User: How can an antibody grip a site where exposed backbone and small hydrophobic side chains lie among charged residues? That is the problem posed by these strands and loops of coenzyme PQQ synthesis protein D (PqqD).

Target: MKIKKGFVLRQVCGENVIVGEGLGAINFGKMLALNETAAWLWQQAVAMDGFTIDTLAQKLCDEYEVSVDEAKTDVAAILDEWQNVGVVE

Starting Fv: VH: QVQLVQSGAEVKKPGASVKVSCKASGYTFTDYIIHWVRQAPGQGLEWMGYIKPDSGGTNYHQNFKDRVTMTRDTSISTAYMELSRLRSDDTAVYYCARLVSVKISPDDPVPWGQGTTVTVSS VL: DIVMSQSPSSLSASVGDRVTITCKSSQSDDDDDYLVLFIAWYQQKPGKSPKLLIYWGSDRQSGVPDRFSGSGSGTDFTLTISSLQPEDFATYYCQQLLEPVTFGQGTKLEIK

The predicted pose of the binder on its target:
């Protein structure tokens, strides 16, 4: 799984948003909001040469105090949202 | 029903400090960032910064960074802005507001407080 | 800081006129093609708090009449009032939402 080209993370008034190709096509046709953890995972995912639930969950465990099972659950939910809005391939 | 209600008008002397409160109601206080914006008499809007009520994290405009402190008390859903070393050119109406958020929809309110007039006179 | 320069600073117009207020950013950010998403427009009447009219460049807030429209691209953004009404007497501000947040200096609209 990879982040599609043309999507970038921006901070807007203390909020994290993804904007990109097909402007106005995501989440009410505008942009995708990310919480702090999802924004951090986005930055990891962009730097990786492909990723899985397991590789991102390991990144989350290395940075935060979470169990592997909690991390996998959180990452799976985040990636499901990213797949639904079409920012990953 | 979503509201931001601010503390009353203040008259201060140069060199003093002022602390303005902003009480939120009708929504989950910790879900939305509170911005502070001021407006000098006959002038435009000037963004001062924000506070994230969940973490207490702040971001101040560089013009205020050494004089402003933004805080909150989540137990009473209230944000505060304190401006120290007041000068006469700090005379303004001070607003707390929720600005446009990435989660805004036509039904999401974007409330501004009623404003707090701070007058700094020697 | 991205400086938002509004023009005109003030104008007088008649009921029924088409009015255009422009706002220009001082520089492109890294994503000039997306800056319009972070543009909002406010109306402020004397003694009142600002009222959001337009957000994300072109979307009207609930309850805002359809005579108000926003558009723009690159560094140039516009608020248009297609048929001016007596209640449109106000000062109008553009705002960009990238950090640090900045406002235009305002445009005072007077109705003849």
């Amino acid at each position: 799984m990879k982040i599609k080209k043309g999507f970038v993370l921006r901070q807007v008034c203390g909020e994290n948003v993804i904007v990109g190709e097909g402007l106005g096509a995501i989440n009410f046709g505008k942009m995708l909001a990310l919480n702090e953890t999802a924004a951090w995972l986005w930055q990891q995912a962009v730097a990786m040469d492909g990723f899985t639930i397991d590789t991102l969950a390991q990144k989350l465990c290395d940075e935060y105090e979470v169990s592997v099972d909690e991390a996998k659950t959180d990452v799976a939910a985040i990636l499901d949202e990213w797949q639904n809005v079409g920012v990953v391939e | 029903q979503v509201q931001l209600v601010q503390s009353g008008a203040e008259v201060k002397k140069p060199g003093a400090s002022v602390k303005v409160s902003c009480k939120a109601s009708g929504y989950t206080f910790t879900d939305y960032i509170i911005h502070w914006v001021r407006q000098a008499p006959g002038q435009g809007l000037e963004w001062m910064g924000y506070i994230k009520p969940d973490s207490g994290g702040t971001n101040y405009h560089q013009n205020f960074k050494d004089r402003v402190t933004m805080t909150r008390d989540t137990s009473i859903s209230t944000a505060y802005m304190e401006l120290s070393r007041l000068r006469s050119d700090d005379t303004a109406v001070y607003y707390c507001a929720r600005l446009v958020s990435v989660k805004i929809s036509p039904d999401d309110p974007v409330p501004w407080g009623q404003g707090t007039t701070v007058t700094v006179s020697s | 800081d991205i400086v938002m320069s509004q023009s005109p600073s003030s104008l007088s117009a008649s009921v029924g006129d088409r009015v255009t207020i422009t706002c220009k950013s001082s520089q492109s950010d890294d994503d000039d093609d997306y800056l319009v998403l972070f543009i909002a427009w406010y109306q402020q009447k004397p003694g009142k708090s600002p009222k959001l009219l337009i957000y994300w460049g072109s979307d009207r807030q609930s309850g805002v009449p359809d005579r108000f429209s926003g558009s723009g691209s690159g560094t140039d953004f516009t608020l248009t009032i297609s048929s001016l009404q007596p209640e449109d007497f106000a000062t109008y501000y553009c705002q960009q939402l990238l950090e640090p947040v900045t406002f235009g200096q305002g445009t005072k609209l007077e109705i003849k």

Model: Every structure and outcome here is computed, and none is measured. Numbering is sequential along each chain. H: and L: mark the binder's heavy and light chains, target residues have no prefix, and the reference is the best design so far.

User: Is tryptophan in place of H:Lys103, with glutamine in place of L:Asp31, beneficial, detrimental or neutral?

Model: Beneficial, by prediction, and this variant becomes the reference. Lysine rests on Ala33, whereas tryptophan also covers Leu34 and Asn35. Glutamine trades a salt bridge to Arg10 for contact with Val8. The broad indole plausibly buries more surface, though either substitution could be responsible.

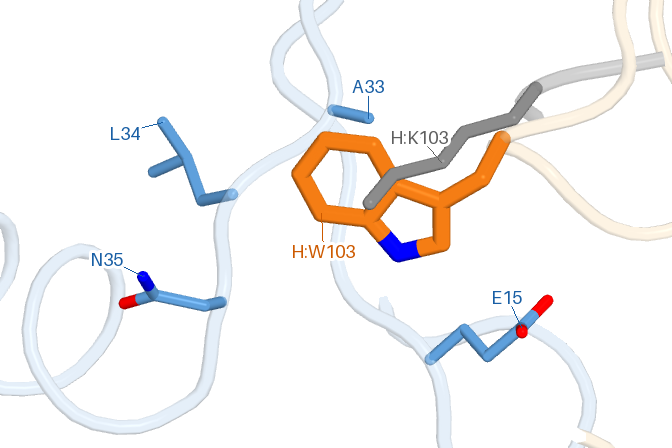
Tryptophan (orange) in place of H:Lys103 (gray), with target Ala33, Leu34 and Asn35 (blue). These views use one predicted model apiece and draw its polar contacts as dashes; some don't hold up in repeat predictions, and the text doesn't count them.

User: Would leucine in place of H:His35, with tyrosine in place of H:Trp103, tighten or loosen the grip?

Model: Loosen it, as modelled. Leucine only grazes Cys13, which histidine packs against. Tyrosine keeps Ala33, meets Glu15 and hydrogen-bonds to the Leu34 backbone, but gives up packing on Leu34 and Asn35. Reduced coverage at either position may be the cost.

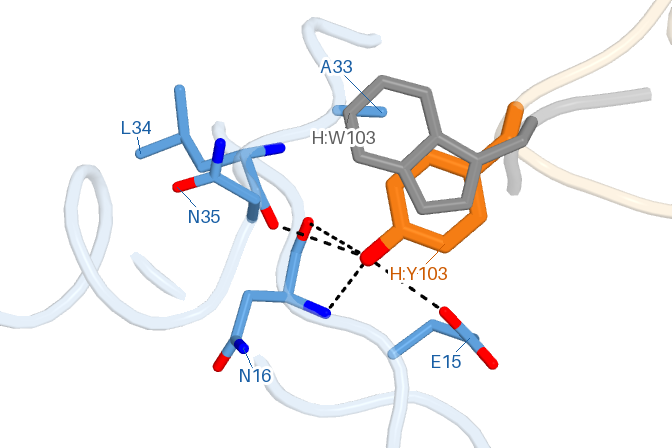
Tyrosine in place of H:Trp103, with Glu15, Ala33, Leu34 and Asn35.

User: Does valine in place of H:Ile104 weaken or strengthen the association?

Model: It is predicted to do neither. Isoleucine merely brushes Phe28 and valine makes no lasting contact, so little seems at stake. The reference stays.

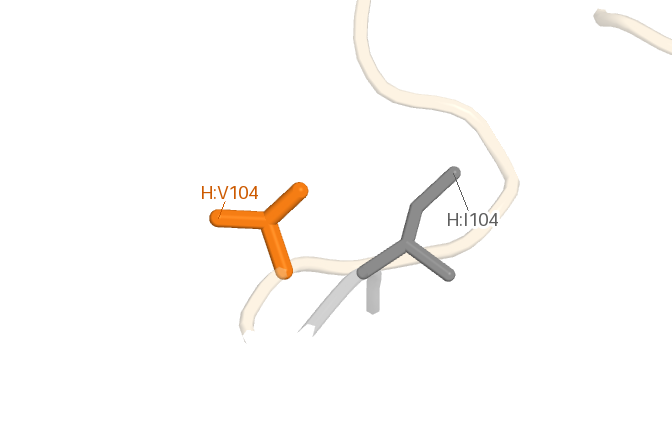
Valine in place of H:Ile104, with no target residue close enough to draw.

User: Is the interaction likely to be reinforced by aspartate in place of L:Glu99?

Model: Yes, reinforcement is predicted, and aspartate carries forward. Both residues hydrogen-bond to the backbone of Cys13 and Gly14, but aspartate adds packing and a backbone-to-backbone hydrogen bond with Gln11. The shorter side chain probably draws the chains closer. Elsewhere, L:Trp56 gains Val12 and L:Val101 gains Cys13, while losses include the salt bridge from L:Asp59 to Lys30.

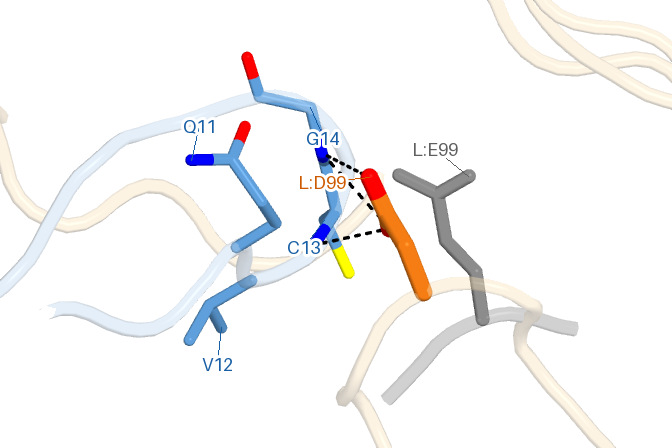
Aspartate in place of L:Glu99, with Gln11, Cys13 and Gly14.

User: How would you label alanine in place of H:Ser101, with proline in place of L:Asp29?

Model: Strongly detrimental, by prediction. Alanine lacks the hydroxyl for serine's hydrogen bond to Glu15, and proline constrains a loop position that only skims Arg10. No reliable pose emerges to separate these possible causes.

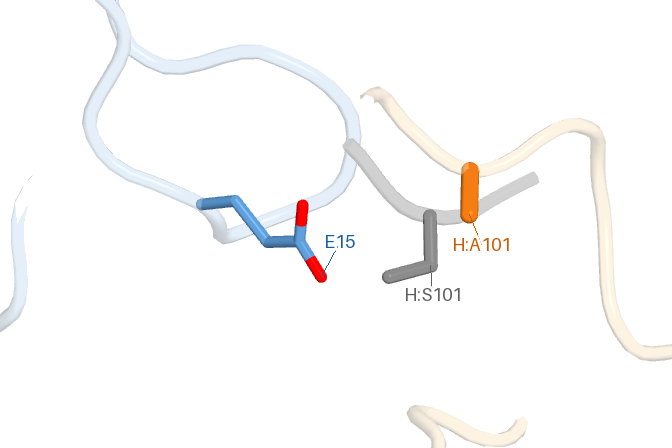
Alanine in place of H:Ser101, with Glu15.

User: Would tryptophan in place of L:Asp29, with tyrosine in place of L:Phe38, tighten or loosen the grip?

Model: Loosen it greatly, as computed. Aspartate hardly reaches the target, while phenylalanine sits against hydrophobic Val12, Val17, Val19 and Met31. Added bulk at either position might interfere, but the variant cannot be placed with confidence.

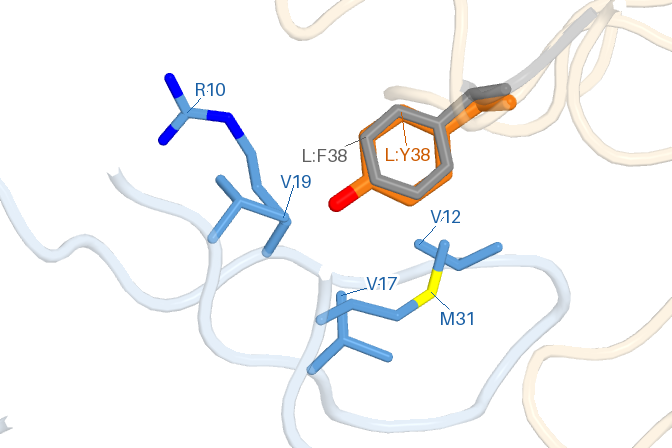
Tyrosine in place of L:Phe38, overlaid on the earlier pose, with Val12, Val17, Val19 and Met31.

User: Does isoleucine in place of H:Pro106, again with tyrosine in place of L:Phe38, weaken or strengthen the association?

Model: Weakens it, in the prediction. Tyrosine loses Val17, and L:Tyr34 loses Val19. Neither residue at H:106 holds the target, although removing proline could alter the loop's shape.

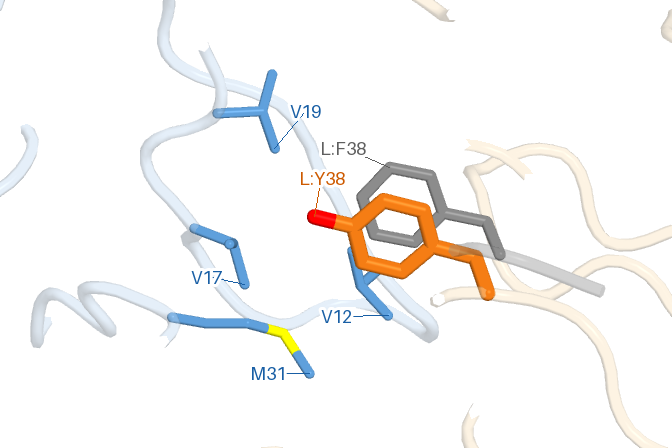
Tyrosine in place of L:Phe38, with Val12, Val17, Val19 and Met31.

User: Is the interaction likely to be reinforced by alanine in place of H:Val102, with isoleucine in place of L:Asp99?

Model: No, it is predicted to be severely undermined, with no dependable pose. Alanine offers less surface for valine's partners Glu15, Val17 and Ala33, and isoleucine's side chain cannot hydrogen-bond to the Cys13 and Gly14 backbone. Both losses may matter.

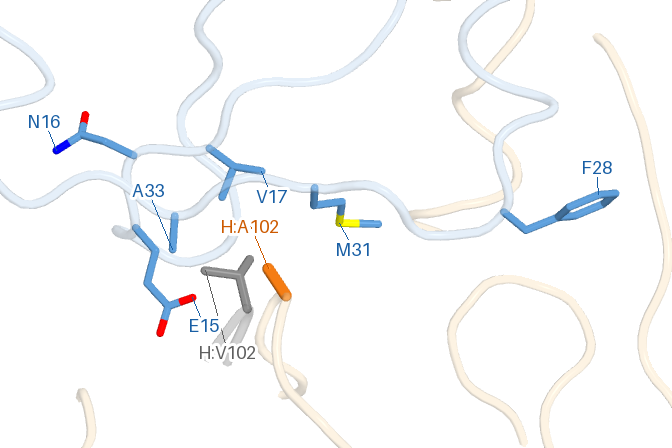
Alanine in place of H:Val102, with Glu15, Val17 and Ala33.

User: Which label fits histidine in place of H:Val102, with lysine in place of L:Tyr34?

Model: Strongly detrimental, as modelled. Histidine is larger and more polar than valine, and lysine replaces a residue that lies on Val19 and Gly20 and hydrogen-bonds to the Glu21 backbone. Disrupted packing is plausible, but the new contacts are too uncertain to read.

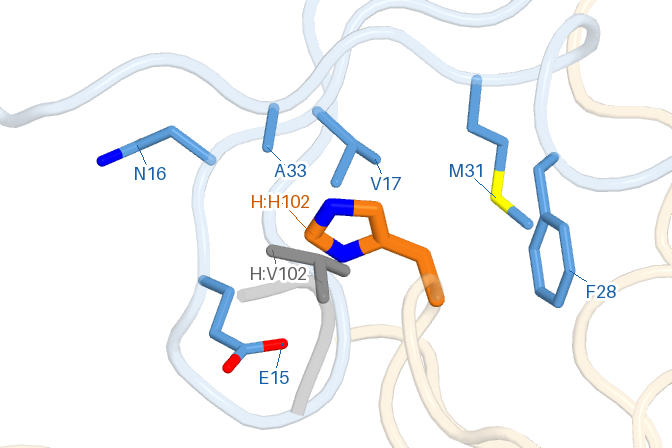
Histidine in place of H:Val102, with Glu15, Val17 and Ala33.

User: Would asparagine in place of H:Tyr50, arginine in place of L:Phe38 and aspartate in place of L:Leu98 tighten or loosen the grip?

Model: Loosen it sharply, by prediction. The original residues contact Gly14, the hydrophobic patch and Arg10, respectively. Burying arginine's charge in that patch is probably costly, though no trustworthy pose shows which substitution matters.

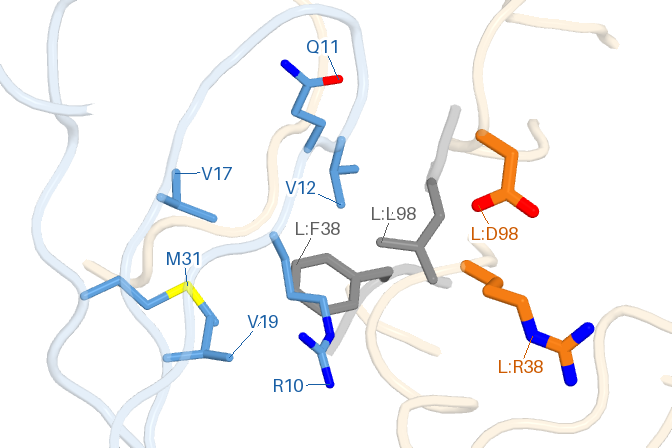
Arginine in place of L:Phe38 and aspartate in place of L:Leu98, with Arg10, Val12, Val17 and Met31.

User: Does valine in place of L:Trp56, with serine in place of L:Asp99, weaken or strengthen the association?

Model: Weakens it greatly, as computed. Tryptophan covers Val12 and Met31, whereas valine scarcely reaches Phe28 and Met31. Serine keeps none of aspartate's hydrogen bonds. Both replacements appear too small for their positions.

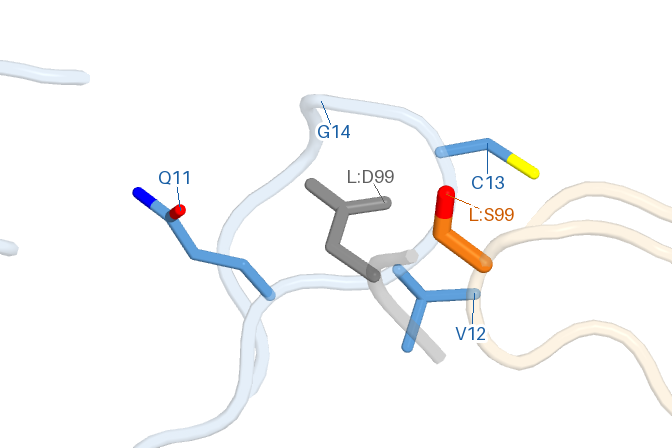
Serine in place of L:Asp99, with Gln11, Cys13 and Gly14.

User: Is the interaction likely to be reinforced by alanine in place of H:Val102, threonine in place of H:Ser105 and glutamate in place of L:Asp99?

Model: No, it is expected to be undermined. Alanine keeps the backbone hydrogen bond to Glu15 but loses Val17 and Ala33. Glutamate gives up Gln11, reversing the earlier gain. H:105 has no stable contact either way.

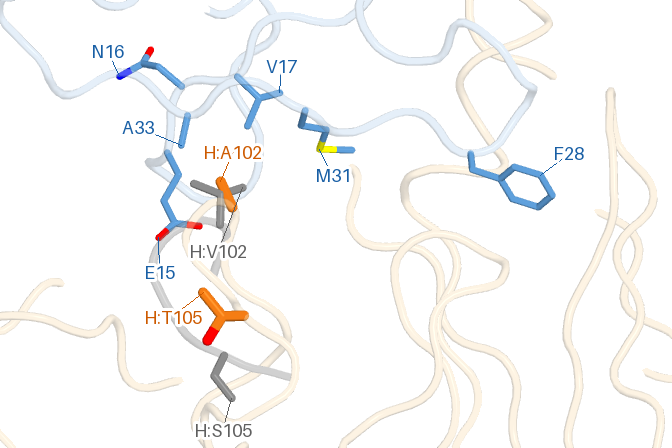
Alanine in place of H:Val102 and threonine in place of H:Ser105, with Glu15, Val17 and Ala33.

User: Choose a label for methionine in place of H:Leu99, proline in place of H:Val100 and tyrosine in place of L:Asp30.

Model: Neutral, by prediction, so the reference stands. Methionine meets Cys13 as leucine does, H:100 still only grazes Cys13 and Glu15, and L:30 remains unengaged.

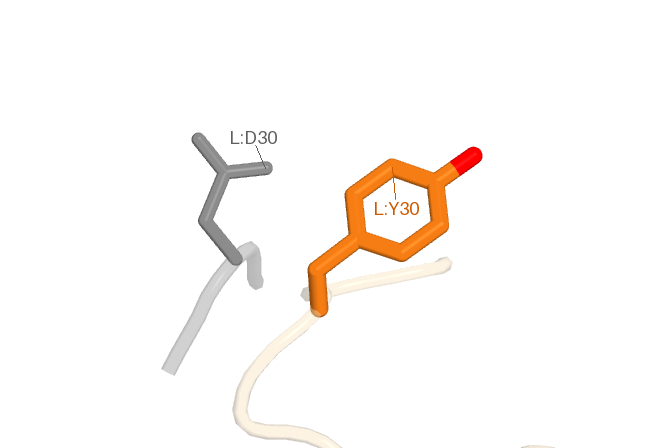
Tyrosine in place of L:Asp30, the old binder overlaid on the new pose, with no target residue nearby.

User: Would tyrosine in place of L:Asp32, leucine in place of L:Tyr34 and tyrosine in place of L:Leu37 tighten or loosen the grip?

Model: Neither, as modelled, and none is kept. L:32 exchanges its Arg10 salt bridge for packing and a hydrogen bond at Gly6. Leucine retains Val19 but loses Gly20 and Glu21, while L:37 settles onto Lys30, which it previously brushed. Gains and losses may cancel.

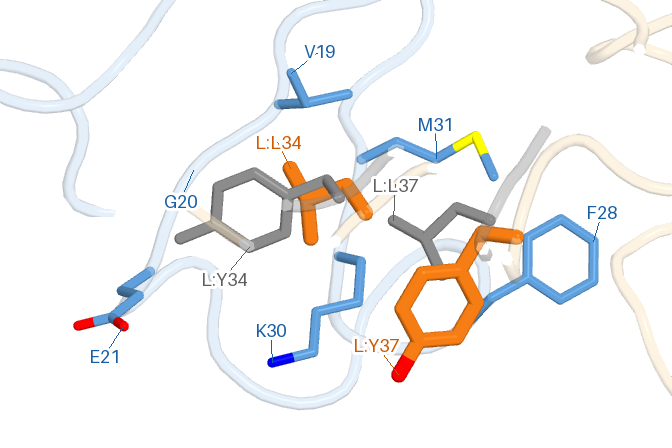
Leucine in place of L:Tyr34 and tyrosine in place of L:Leu37, with Val19, Gly20, Glu21 and Lys30.

User: Does tyrosine in place of L:Phe38, alone, weaken or strengthen the association?

Model: Weakens it, by prediction. The ring again loses Val17, and other contacts with Arg10, Cys13 and Glu21 slip. Only a hydroxyl is added, suggesting that this hydrophobic patch tolerates extra polarity or length poorly.

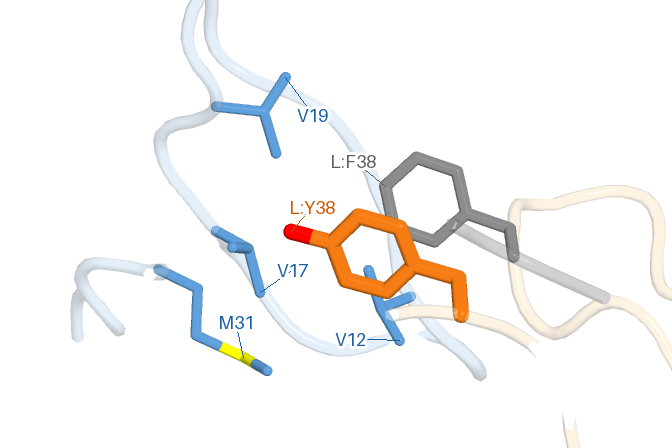
Tyrosine in place of L:Phe38, with Val12, Val17, Val19 and Met31.

User: Is the interaction likely to be reinforced by tyrosines in place of L:Asp30 and L:Asp32, with arginine in place of L:Val36?

Model: Yes, reinforcement is predicted, and this becomes the reference. L:Tyr32 trades the Arg10 salt bridge for packing on Glu21 and Gly22, arginine just reaches Gly29, and L:30 stays unengaged. A less acidic loop may suit the surroundings of Glu21, but no substitution is tested alone, and each tyrosine also appears in a neutral variant.

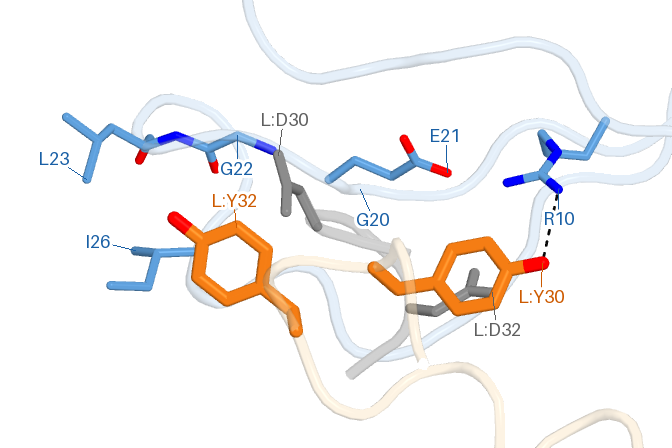
Tyrosines in place of L:Asp30 and L:Asp32, the old binder overlaid on the new pose, with Arg10, Glu21 and Gly22.

User: Is serine in place of L:Gln31, with proline in place of L:Val101, beneficial, detrimental or neutral?

Model: Beneficial, as computed, and both are kept. Serine drops glutamine's contact with Glu21, proline meets Cys13 as valine does, and L:Phe38 regains Val17, lost in the previous variant. Proline may stiffen its loop, but the contacts do not clearly explain the gain.

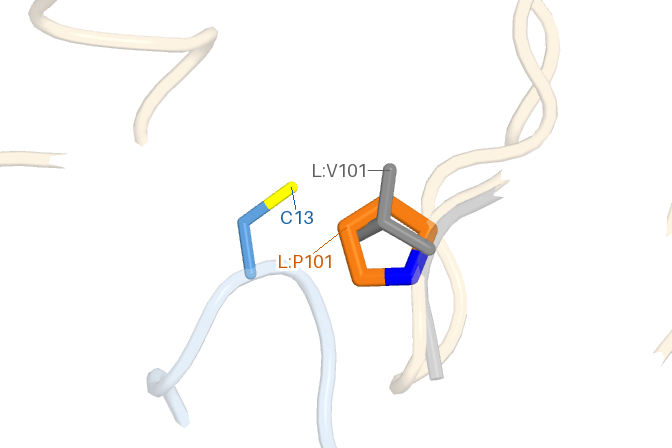
Proline in place of L:Val101, with Cys13.

User: Which design is best overall?

Model: That variant, which is predicted to be far better than the start and has a confidently modelled interface. It carries H:Trp103, L:Tyr30, L:Ser31, L:Tyr32, L:Arg36, L:Asp99 and L:Pro101.

Sequence: VH: QVQLVQSGAEVKKPGASVKVSCKASGYTFTDYIIHWVRQAPGQGLEWMGYIKPDSGGTNYHQNFKDRVTMTRDTSISTAYMELSRLRSDDTAVYYCARLVSVWISPDDPVPWGQGTTVTVSS VL: DIVMSQSPSSLSASVGDRVTITCKSSQSDYSYDYLRLFIAWYQQKPGKSPKLLIYWGSDRQSGVPDRFSGSGSGTDFTLTISSLQPEDFATYYCQQLLDPPTFGQGTKLEIK

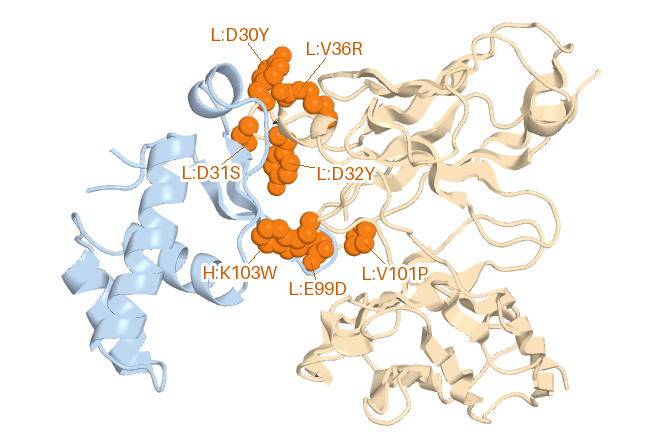
The final complex, with the target pale blue, the binder pale orange and substituted side chains as orange spheres.

User: What does this target want from a binder?

Model: The predictions favor hydrogen bonds to the backbone from Gln11 to Gly14, most clearly through the short aspartate at L:99, with H:His35, H:Tyr50, H:Leu99, L:Leu97 and L:Pro101 surrounding Cys13. They favor nonpolar cover for Val12, Val17, Val19 and Met31, supplied by aromatic L:Phe38 and L:Trp56 and compact, branched H:Val102. Combined substitutions also point to a broad ring at H:103 and a hydroxyl at H:101 for Glu15.

The clearest thing to avoid is a hydroxyl on L:Phe38. Less directly, the predictions disfavor charge there, shrinking L:Trp56, and replacing H:Val102 or L:Asp99. The light chain's salt bridges to Arg10 appear dispensable.